Biochemist: Our nanobody covers a patch of strands, with neighbouring helices and loops, on pyridoxamine 5'-phosphate oxidase from Aureimonas.

The target is: MSEDPGPTLSERAPYLKPDDAARALARRLLGESRHAALATVTMPDGQPLATRVALSTLPSGDVVLLLSDLSEHSRALASHPRASLLVGHTAPGDGLRQPRLTLRGHVVRLVPGADEARARARYLARLPEAALYADFADFACYSLTIVDGLLNAGFARAHRLDRADLCRDPSPEMEARESAIIRHMNEDHPDSLSRIIASQRTTDQTNWRIATLDPLGFEALSDTGDLVRIDFAQAVVEPEGYRHAFVRLVKEARTKQARAKP

The starting nanobody is: QVQLQESGGGLVQAGGSLRLSCAASGSISSNYFLTWYRQAPGKQREWVATMFNPRKKGYASSVEGRFTLSRDNAKNTVYLQMNSLKPEDTAVYYCNLDQGGKEYWGQGTQVTVSS

The predicted pose of the binder on its target:
Amino acid sequence: MSEDPGPTLSERAPYLKPDDAARALARRLLGESRHAALATVTMPDGQPLATRVALSTLPSGDVVLLLSDLSEHSRALASHPRASLLVGHTAPGDGLRQPRLTLRGHVVRLVPGADEARARARYLARLPEAALYADFADFACYSLTIVDGLLNAGFARAHRLDRADLCRDPSPEMEARESAIIRHMNEDHPDSLSRIIASQRTTDQTNWRIATLDPLGFEALSDTGDLVRIDFAQAVVEPEGYRHAFVRLVKEARTKQARAKP
Amino acid sequence: QVQLQESGGGLVQAGGSLRLSCAASGSISSNYFLTWYRQAPGKQREWVATMFNPRKKGYASSVEGRFTLSRDNAKNTVYLQMNSLKPEDTAVYYCNLDQGGKEYWGQGTQVTVSS
Repeated sequence: MSEDPGPTLSERAPYLKPDDAARALARRLLGESRHAALATVTMPDGQPLATRVALSTLPSGDVVLLLSDLSEHSRALASHPRASLLVGHTAPGDGLRQPRLTLRGHVVRLVPGADEARARARYLARLPEAALYADFADFACYSLTIVDGLLNAGFARAHRLDRADLCRDPSPEMEARESAIIRHMNEDHPDSLSRIIASQRTTDQTNWRIATLDPLGFEALSDTGDLVRIDFAQAVVEPEGYRHAFVRLVKEARTKQARAKP
Repeated sequence: QVQLQESGGGLVQAGGSLRLSCAASGSISSNYFLTWYRQAPGKQREWVATMFNPRKKGYASSVEGRFTLSRDNAKNTVYLQMNSLKPEDTAVYYCNLDQGGKEYWGQGTQVTVSS
């Protein structure tokens, strides 16, 4: 009987320099996670507290949370803003071999205004079930502004990621155009979205809508609540570039599907 | 490496105002958190306010609505405007800079609010 189903810590390679594949995996883990473990610090004694939260993202790649002000983690954050977030699922029997991402950062409550409204809209777009409680008076939007991350890619591959590996701020013009681009793709090109996703994921879902968009890609949500992250081939640097990015994804999907299974 | 200079502390009567400054110099990235902490005698250091940029900032509940952060990017300086000061705000105020997970601390500036 085998006692070594995979590499031990002593057999693992040291932390690897991040490459495009590692950055893409980190974005996928974050974008495809509906929930995470949030670690906060209870003051004044410094006691760690781990809780489950749901999440979305800002266009920068920073995290959006919707938290009850009455929760223990909100009380902790009111006194100490540092936190960590662990995303990536575990399955019985092999969870330590599956990819996961730890993010470290500062979590603060968003003040009312345009930024809070955008964060709330993106949270609801990724988590439509939250509409049942999002308007309760004790719930508020919080953002985790990412300092860095640790990616365990599985199979003895680990990367230290800095903010630039994880985040990219859109220009004000790109932020302003986000909703219109999402609406256009969802209303006018649903077949293109389904084609793109089917070319990159094994899925039986055919109805996909973009929930959230950023310069590096988008998250799409199915009718049954499945969430997928699709990256653009290149970062979009101006609003007009989104059209070209989607056209390129459709073209690549058609090519890949034309070559599938003889 | 990174050096921090706090200034603007002093003695003020309850209800008054002060503006603290934290100027950062040295090897400063474009992306850093600047955080104010405070410590009263015999107590643990507590968080006051954090700024990453003007759109990403936050305050401890005990100071929210009274204290305001602002930033001068050209000078790498973050300001803490403290209004409606109370005696319980009396403390040494420290700035902390976090870039890439590395922390740097200033020496602190005394704020004393008399009743």

Structural biologist: Both are numbered sequentially, without antibody conventions. All structures and binding effects here are computed, and none is measured. Each candidate modifies the reference, the best design so far, and is compared with it.

Biochemist: What does T50G+G58A do?

Structural biologist: In CDR2, Thr50 rests on the target's His106, and Gly58 grazes its Val108. The pair is predicted to impair binding severely. Ala58 packs against Val108, but Gly50 has no steady partner and the nanobody's Phe33 and Trp47 lose contacts, which may outweigh that gain.

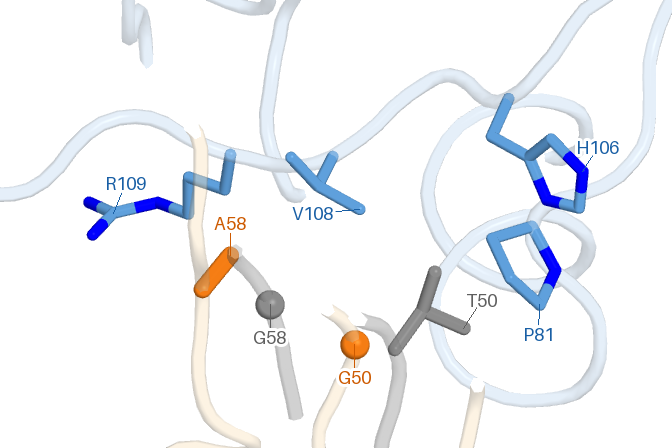
G58A and T50G near target His106 and Val108, with old side chains gray, new ones orange and target residues blue. Only one of the repeated predictions is pictured each time, with dashes for its possible hydrogen bonds; the text counts only contacts that most of the models share.

Biochemist: And F33I+T50R?

Structural biologist: Phe33, in CDR1, lies across the target's His106, Thr145 and Val147, sharing His106 with Thr50. The modelled interface deteriorates sharply. No reliable pose emerges, so crowding by the long arginine is only a guess.

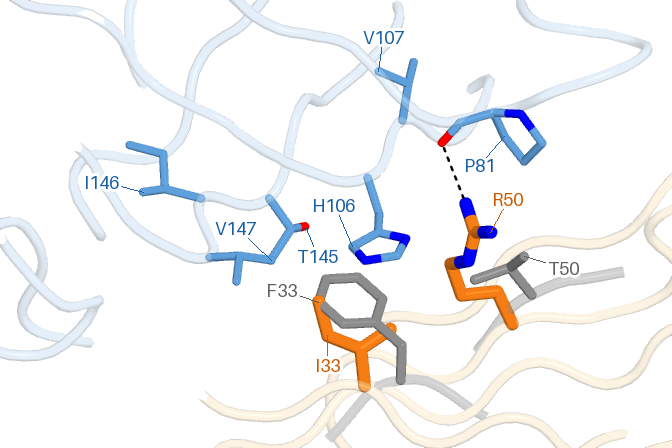
F33I and T50R near target His106, Thr145 and Val147.

Biochemist: What about F33I+F52R+G100N+G101S?

Structural biologist: Besides Phe33, this replaces CDR2's Phe52, which leans on target Thr145 and Arg163, and two CDR3 glycines skimming target Val147 and Asp148. It is predicted to be very damaging. The placement is uncertain, though Arg52 might repel Arg163.

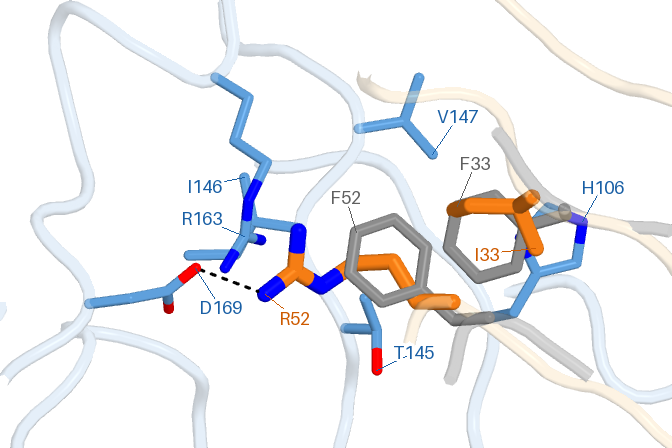
F33I and F52R near target His106, Thr145 and Arg163.

Biochemist: How does K56I+G100S fare?

Structural biologist: Lys56, in CDR2, forms a salt bridge with target Asp62 and touches Thr145, while Gly100 brushes Val147 and Asp148. This is predicted to improve binding and becomes the reference. Ser100 keeps those light contacts, and Ile56 grazes target Val108, Leu110, Ser143 and Thr145. That partly greasy patch may suit isoleucine, though neither change is isolated.

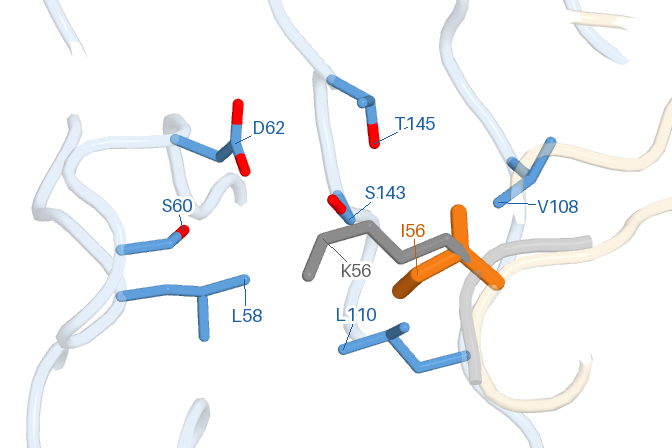
K56I near target Asp62, Val108 and Leu110.

Biochemist: What happens with K57L+D98N?

Structural biologist: Lys57 sits lightly against target Val108 and Arg109. Asp98, in CDR3, pairs with target Arg82 and hydrogen-bonds to His106. Predicted binding is greatly impaired. Leu57 packs on Val108, but neutral Asn98 loses both links, a plausible cause. The nanobody's Arg55 also loses its bridge to target Glu175.

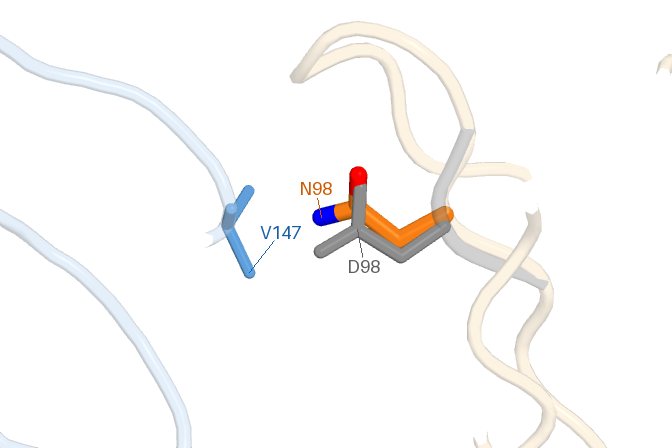
D98N near target Val147, with the old binder overlaid on the new pose.

Biochemist: And F52Y+R55K+D98E+E103D?

Structural biologist: Phe52 contacts target Thr145 and Arg163, Arg55 bridges to Asp115 and Glu175, and Asp98 and Glu103 both pair with Arg82. The set is predicted to be tolerated, with no clear gain, so the reference stays. Tyr52 adds a hydrogen bond to Arg163, Lys55 keeps only Asp115, and both acids still reach Arg82. Conserving the charges probably preserves the fit.

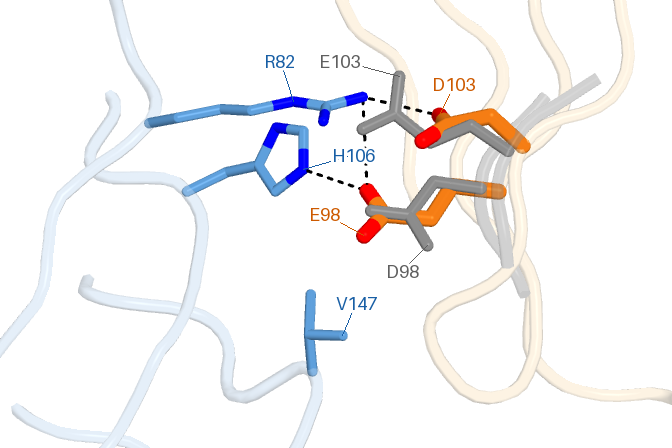
D98E and E103D near target Arg82, His106 and Val147.

Biochemist: What of K57Q+E103Q?

Structural biologist: Lys57 skims target Val108 and Arg109, and Glu103 bridges to Arg82. Here the modelled interface deteriorates badly. The pose shifts, and Gln57 hydrogen-bonds to target Thr145 and the His106 backbone. Gln103 touches Arg82 without a charge pair, a loss the new bonds may not repay.

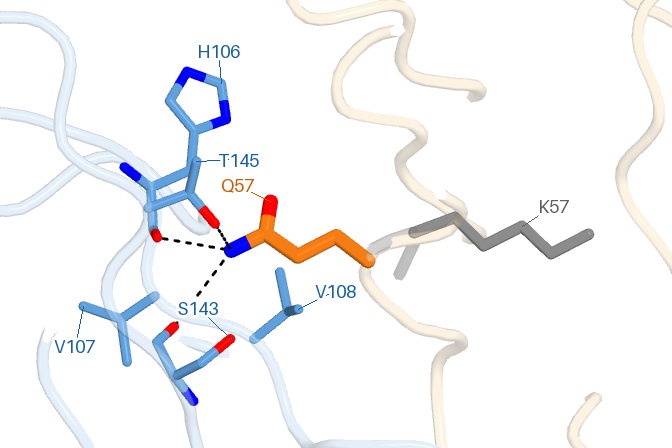
K57Q near target His106, Val108 and Thr145.

Biochemist: How about F52T+G58W?

Structural biologist: Phe52 covers target Thr145 and Arg163, and Gly58 just reaches Val108. These changes are predicted to be highly damaging. There is no dependable pose, but tryptophan may be too bulky for a glycine's place.

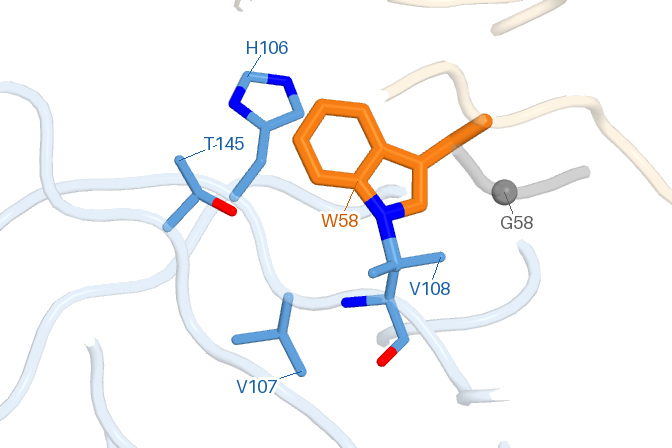
G58W near target His106, Val107 and Val108.

Biochemist: And N31R+F52H?

Structural biologist: Asn31, in CDR1, grazes target Arg163, which Phe52 also contacts. The combination is predicted to impair binding heavily. His52 retains only Thr145. Arg31 bridges to target Asp169 but sits near the positive Arg163, so repulsion may contribute.

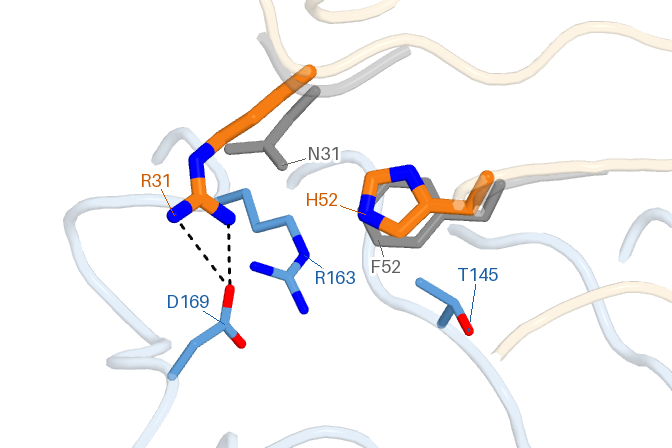
F52H and N31R near target Thr145, Arg163 and Asp169.

Biochemist: What does N31D+F33V+I56T+D98E give?

Structural biologist: On the target, Asn31 brushes Arg163, Phe33 spans His106, Thr145 and Val147, Ile56 skims the Leu110 patch, and Asp98 links Arg82 and His106. The modelled interface deteriorates greatly. Asp31 gains nothing, Val33 keeps only His106, Thr56 misses Leu110, and Glu98 loses the His106 hydrogen bond. These losses may add up.

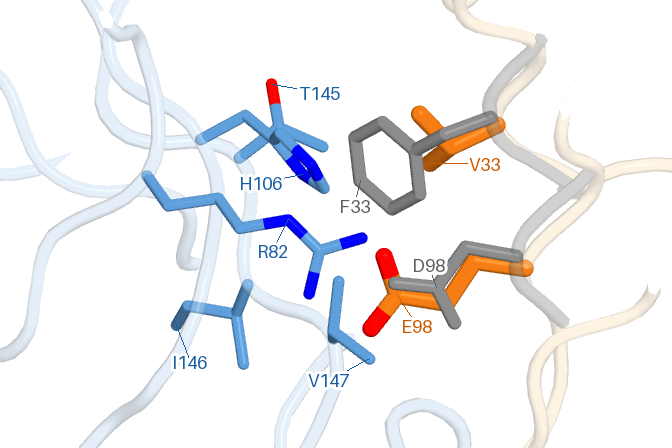
D98E and F33V near target Arg82, His106 and Val147.

Biochemist: And F52D+N96D?

Structural biologist: Phe52 rests on target Thr145 and Arg163, while CDR3's Asn96 lightly touches Arg82. Predicted binding suffers severely. No trustworthy pose remains to explain why, but an acid near an arginine is evidently no guarantee.

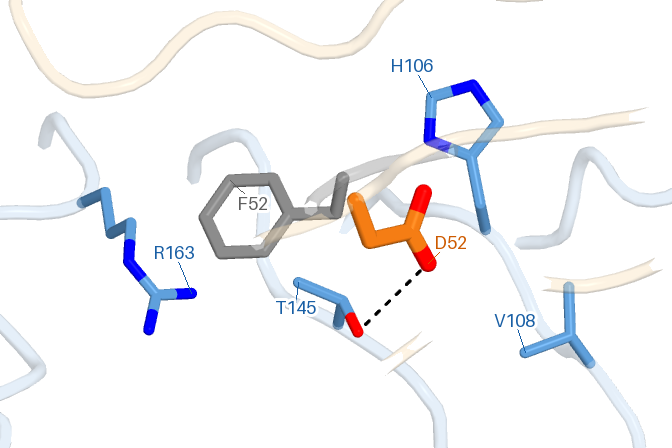
F52D near target Thr145 and Arg163.

Biochemist: What about I56F+K57L?

Structural biologist: Ile56 grazes the target's Leu110 patch, and Lys57 its Val108 and Arg109. This is predicted to impair binding, though less drastically. Phe56 packs against target Leu58, Leu110 and Ser143, and Leu57 stays in light contact. The added packing leaves the decline unexplained.

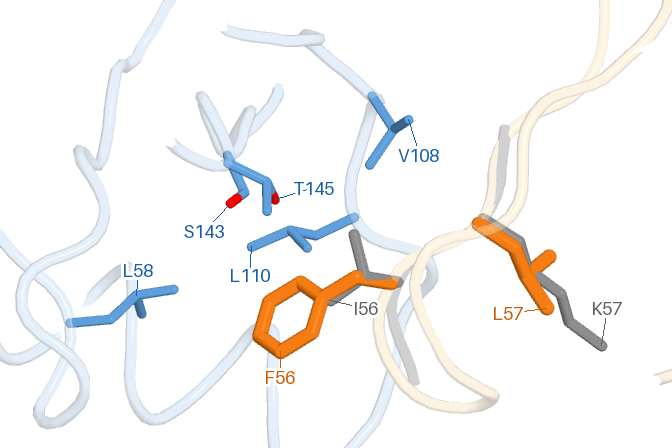
I56F and K57L near target Leu58, Val108 and Leu110.

Biochemist: How does T50V+F52Q do?

Structural biologist: In this reference Thr50 only brushes target Pro81 and His106, while Phe52 lies on Thr145 and Arg163. The pair is predicted to be very damaging. Without a credible pose, I can't separate losing the hydroxyl from losing the ring.

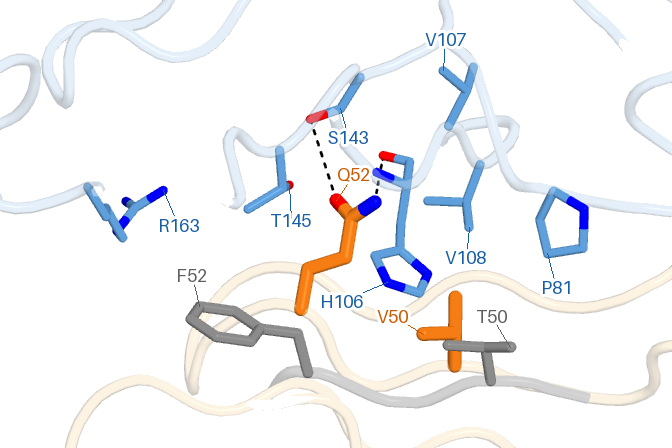
F52Q and T50V near target His106, Thr145 and Arg163.

Biochemist: And F52D+G58Q?

Structural biologist: Phe52 again starts against target Thr145 and Arg163, with Gly58 beside Val108. The modelled interface deteriorates steeply. The placement is unresolved, though burying an acid or crowding position 58 could be costly.

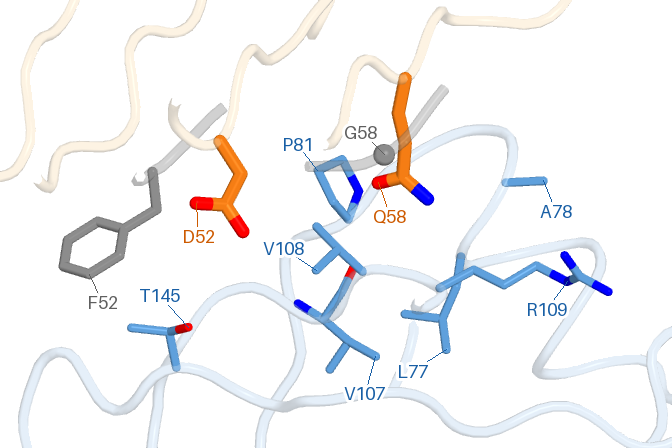
F52D and G58Q near target Val108 and Thr145.

Biochemist: What happens with P54E+E103D?

Structural biologist: Pro54, in CDR2, has no steady partner, and Glu103 pairs with target Arg82. This is predicted to be advantageous and becomes the reference. Glu54 also lacks a partner, and Asp103 keeps the bridge. The pose shifts, bringing framework Tyr37 and Gln44 onto target Pro81 and Pro44, while Trp47 loses some packing. That reseating may help, but neither change can take sole credit.

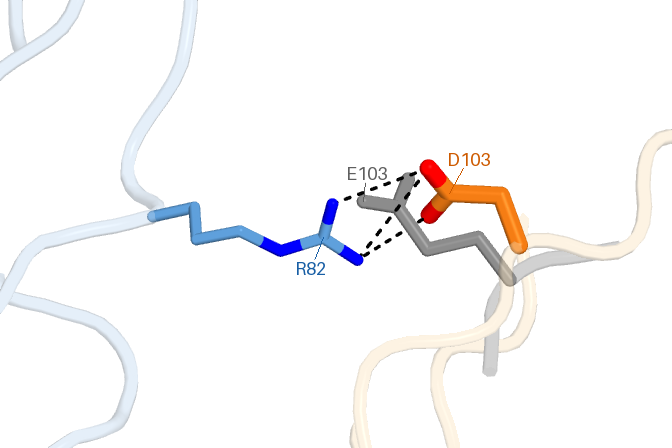
E103D near target Arg82, with the old binder overlaid on the new pose.

Biochemist: And S30K+F33V+F52P+K102G?

Structural biologist: Ser30 and Lys102 make no lasting contact. Phe33 covers target Gly105, His106, Thr145 and Val147, and Phe52 covers Thr145 and Arg163. The modelled interface improves, making this the reference. Lys30 and Gly102 remain unengaged, Val33 keeps His106, and Pro52 keeps Thr145. In a shifted pose, Asn31 hydrogen-bonds to target Arg163 and Trp47 regains Ala78 and Ser79. Shrinking both aromatic side chains together may allow this fit, since F33V belonged to a much poorer candidate earlier.

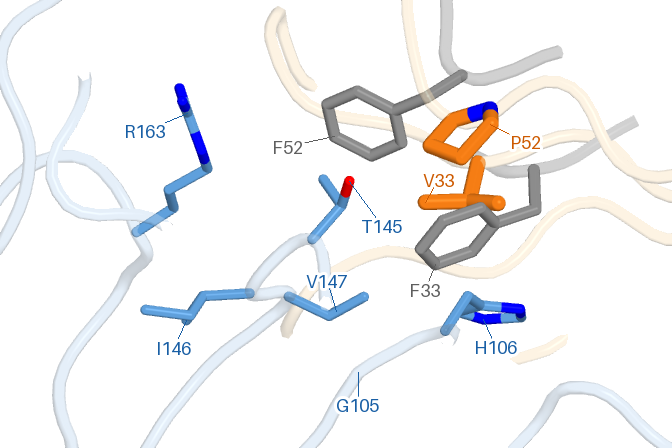
F33V and F52P near target His106, Thr145 and Arg163.

Biochemist: Which design is best overall?

Structural biologist: That last one, carrying S30K+F33V+F52P+P54E+K56I+G100S+K102G+E103D. It has a confidently modelled interface and is predicted to bind far better than the start.

Its sequence is: QVQLQESGGGLVQAGGSLRLSCAASGSISKNYVLTWYRQAPGKQREWVATMPNERIKGYASSVEGRFTLSRDNAKNTVYLQMNSLKPEDTAVYYCNLDQSGGDYWGQGTQVTVSS

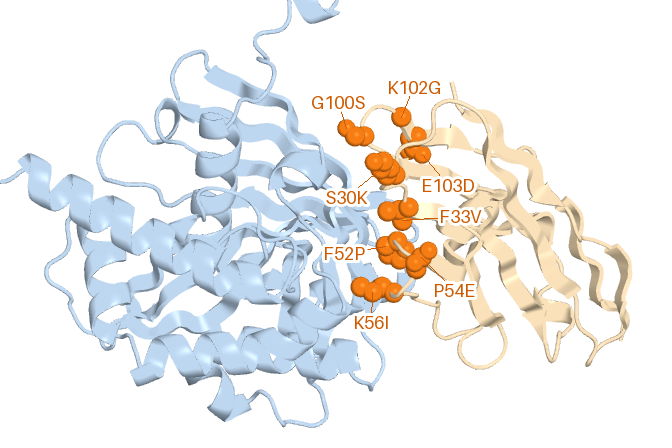
The whole final complex, with the target pale blue, the binder pale orange and side chains that differ from the start as orange spheres.

Biochemist: So what does this target want?

Structural biologist: The predictions favor acids at nanobody positions 98 and 103, facing target Arg82, with Asp98 also reaching Arg104 and His106. They favor compact packing on the target's strands: Val33 and Thr50 on His106, Pro52 on Thr145, and Ile56 near them on the Leu110 loop. Phenylalanines at 33 and 52 also work in the models.

Around that core, the nanobody's Trp47 covers target Ala78, Ser79 and Pro81, and Arg55 pairs with Asp115 and Glu175. Its small polar Asn31, Asn96 and Ser100 hydrogen-bond to target Arg163, Arg82 and Asp162, respectively.

The predictions disfavor neutralizing either acid, putting charged or small polar residues at 52, and replacing Thr50, Lys57 or Gly58. Every change came in a combination, so these preferences are inferred and may depend on the neighbouring residues.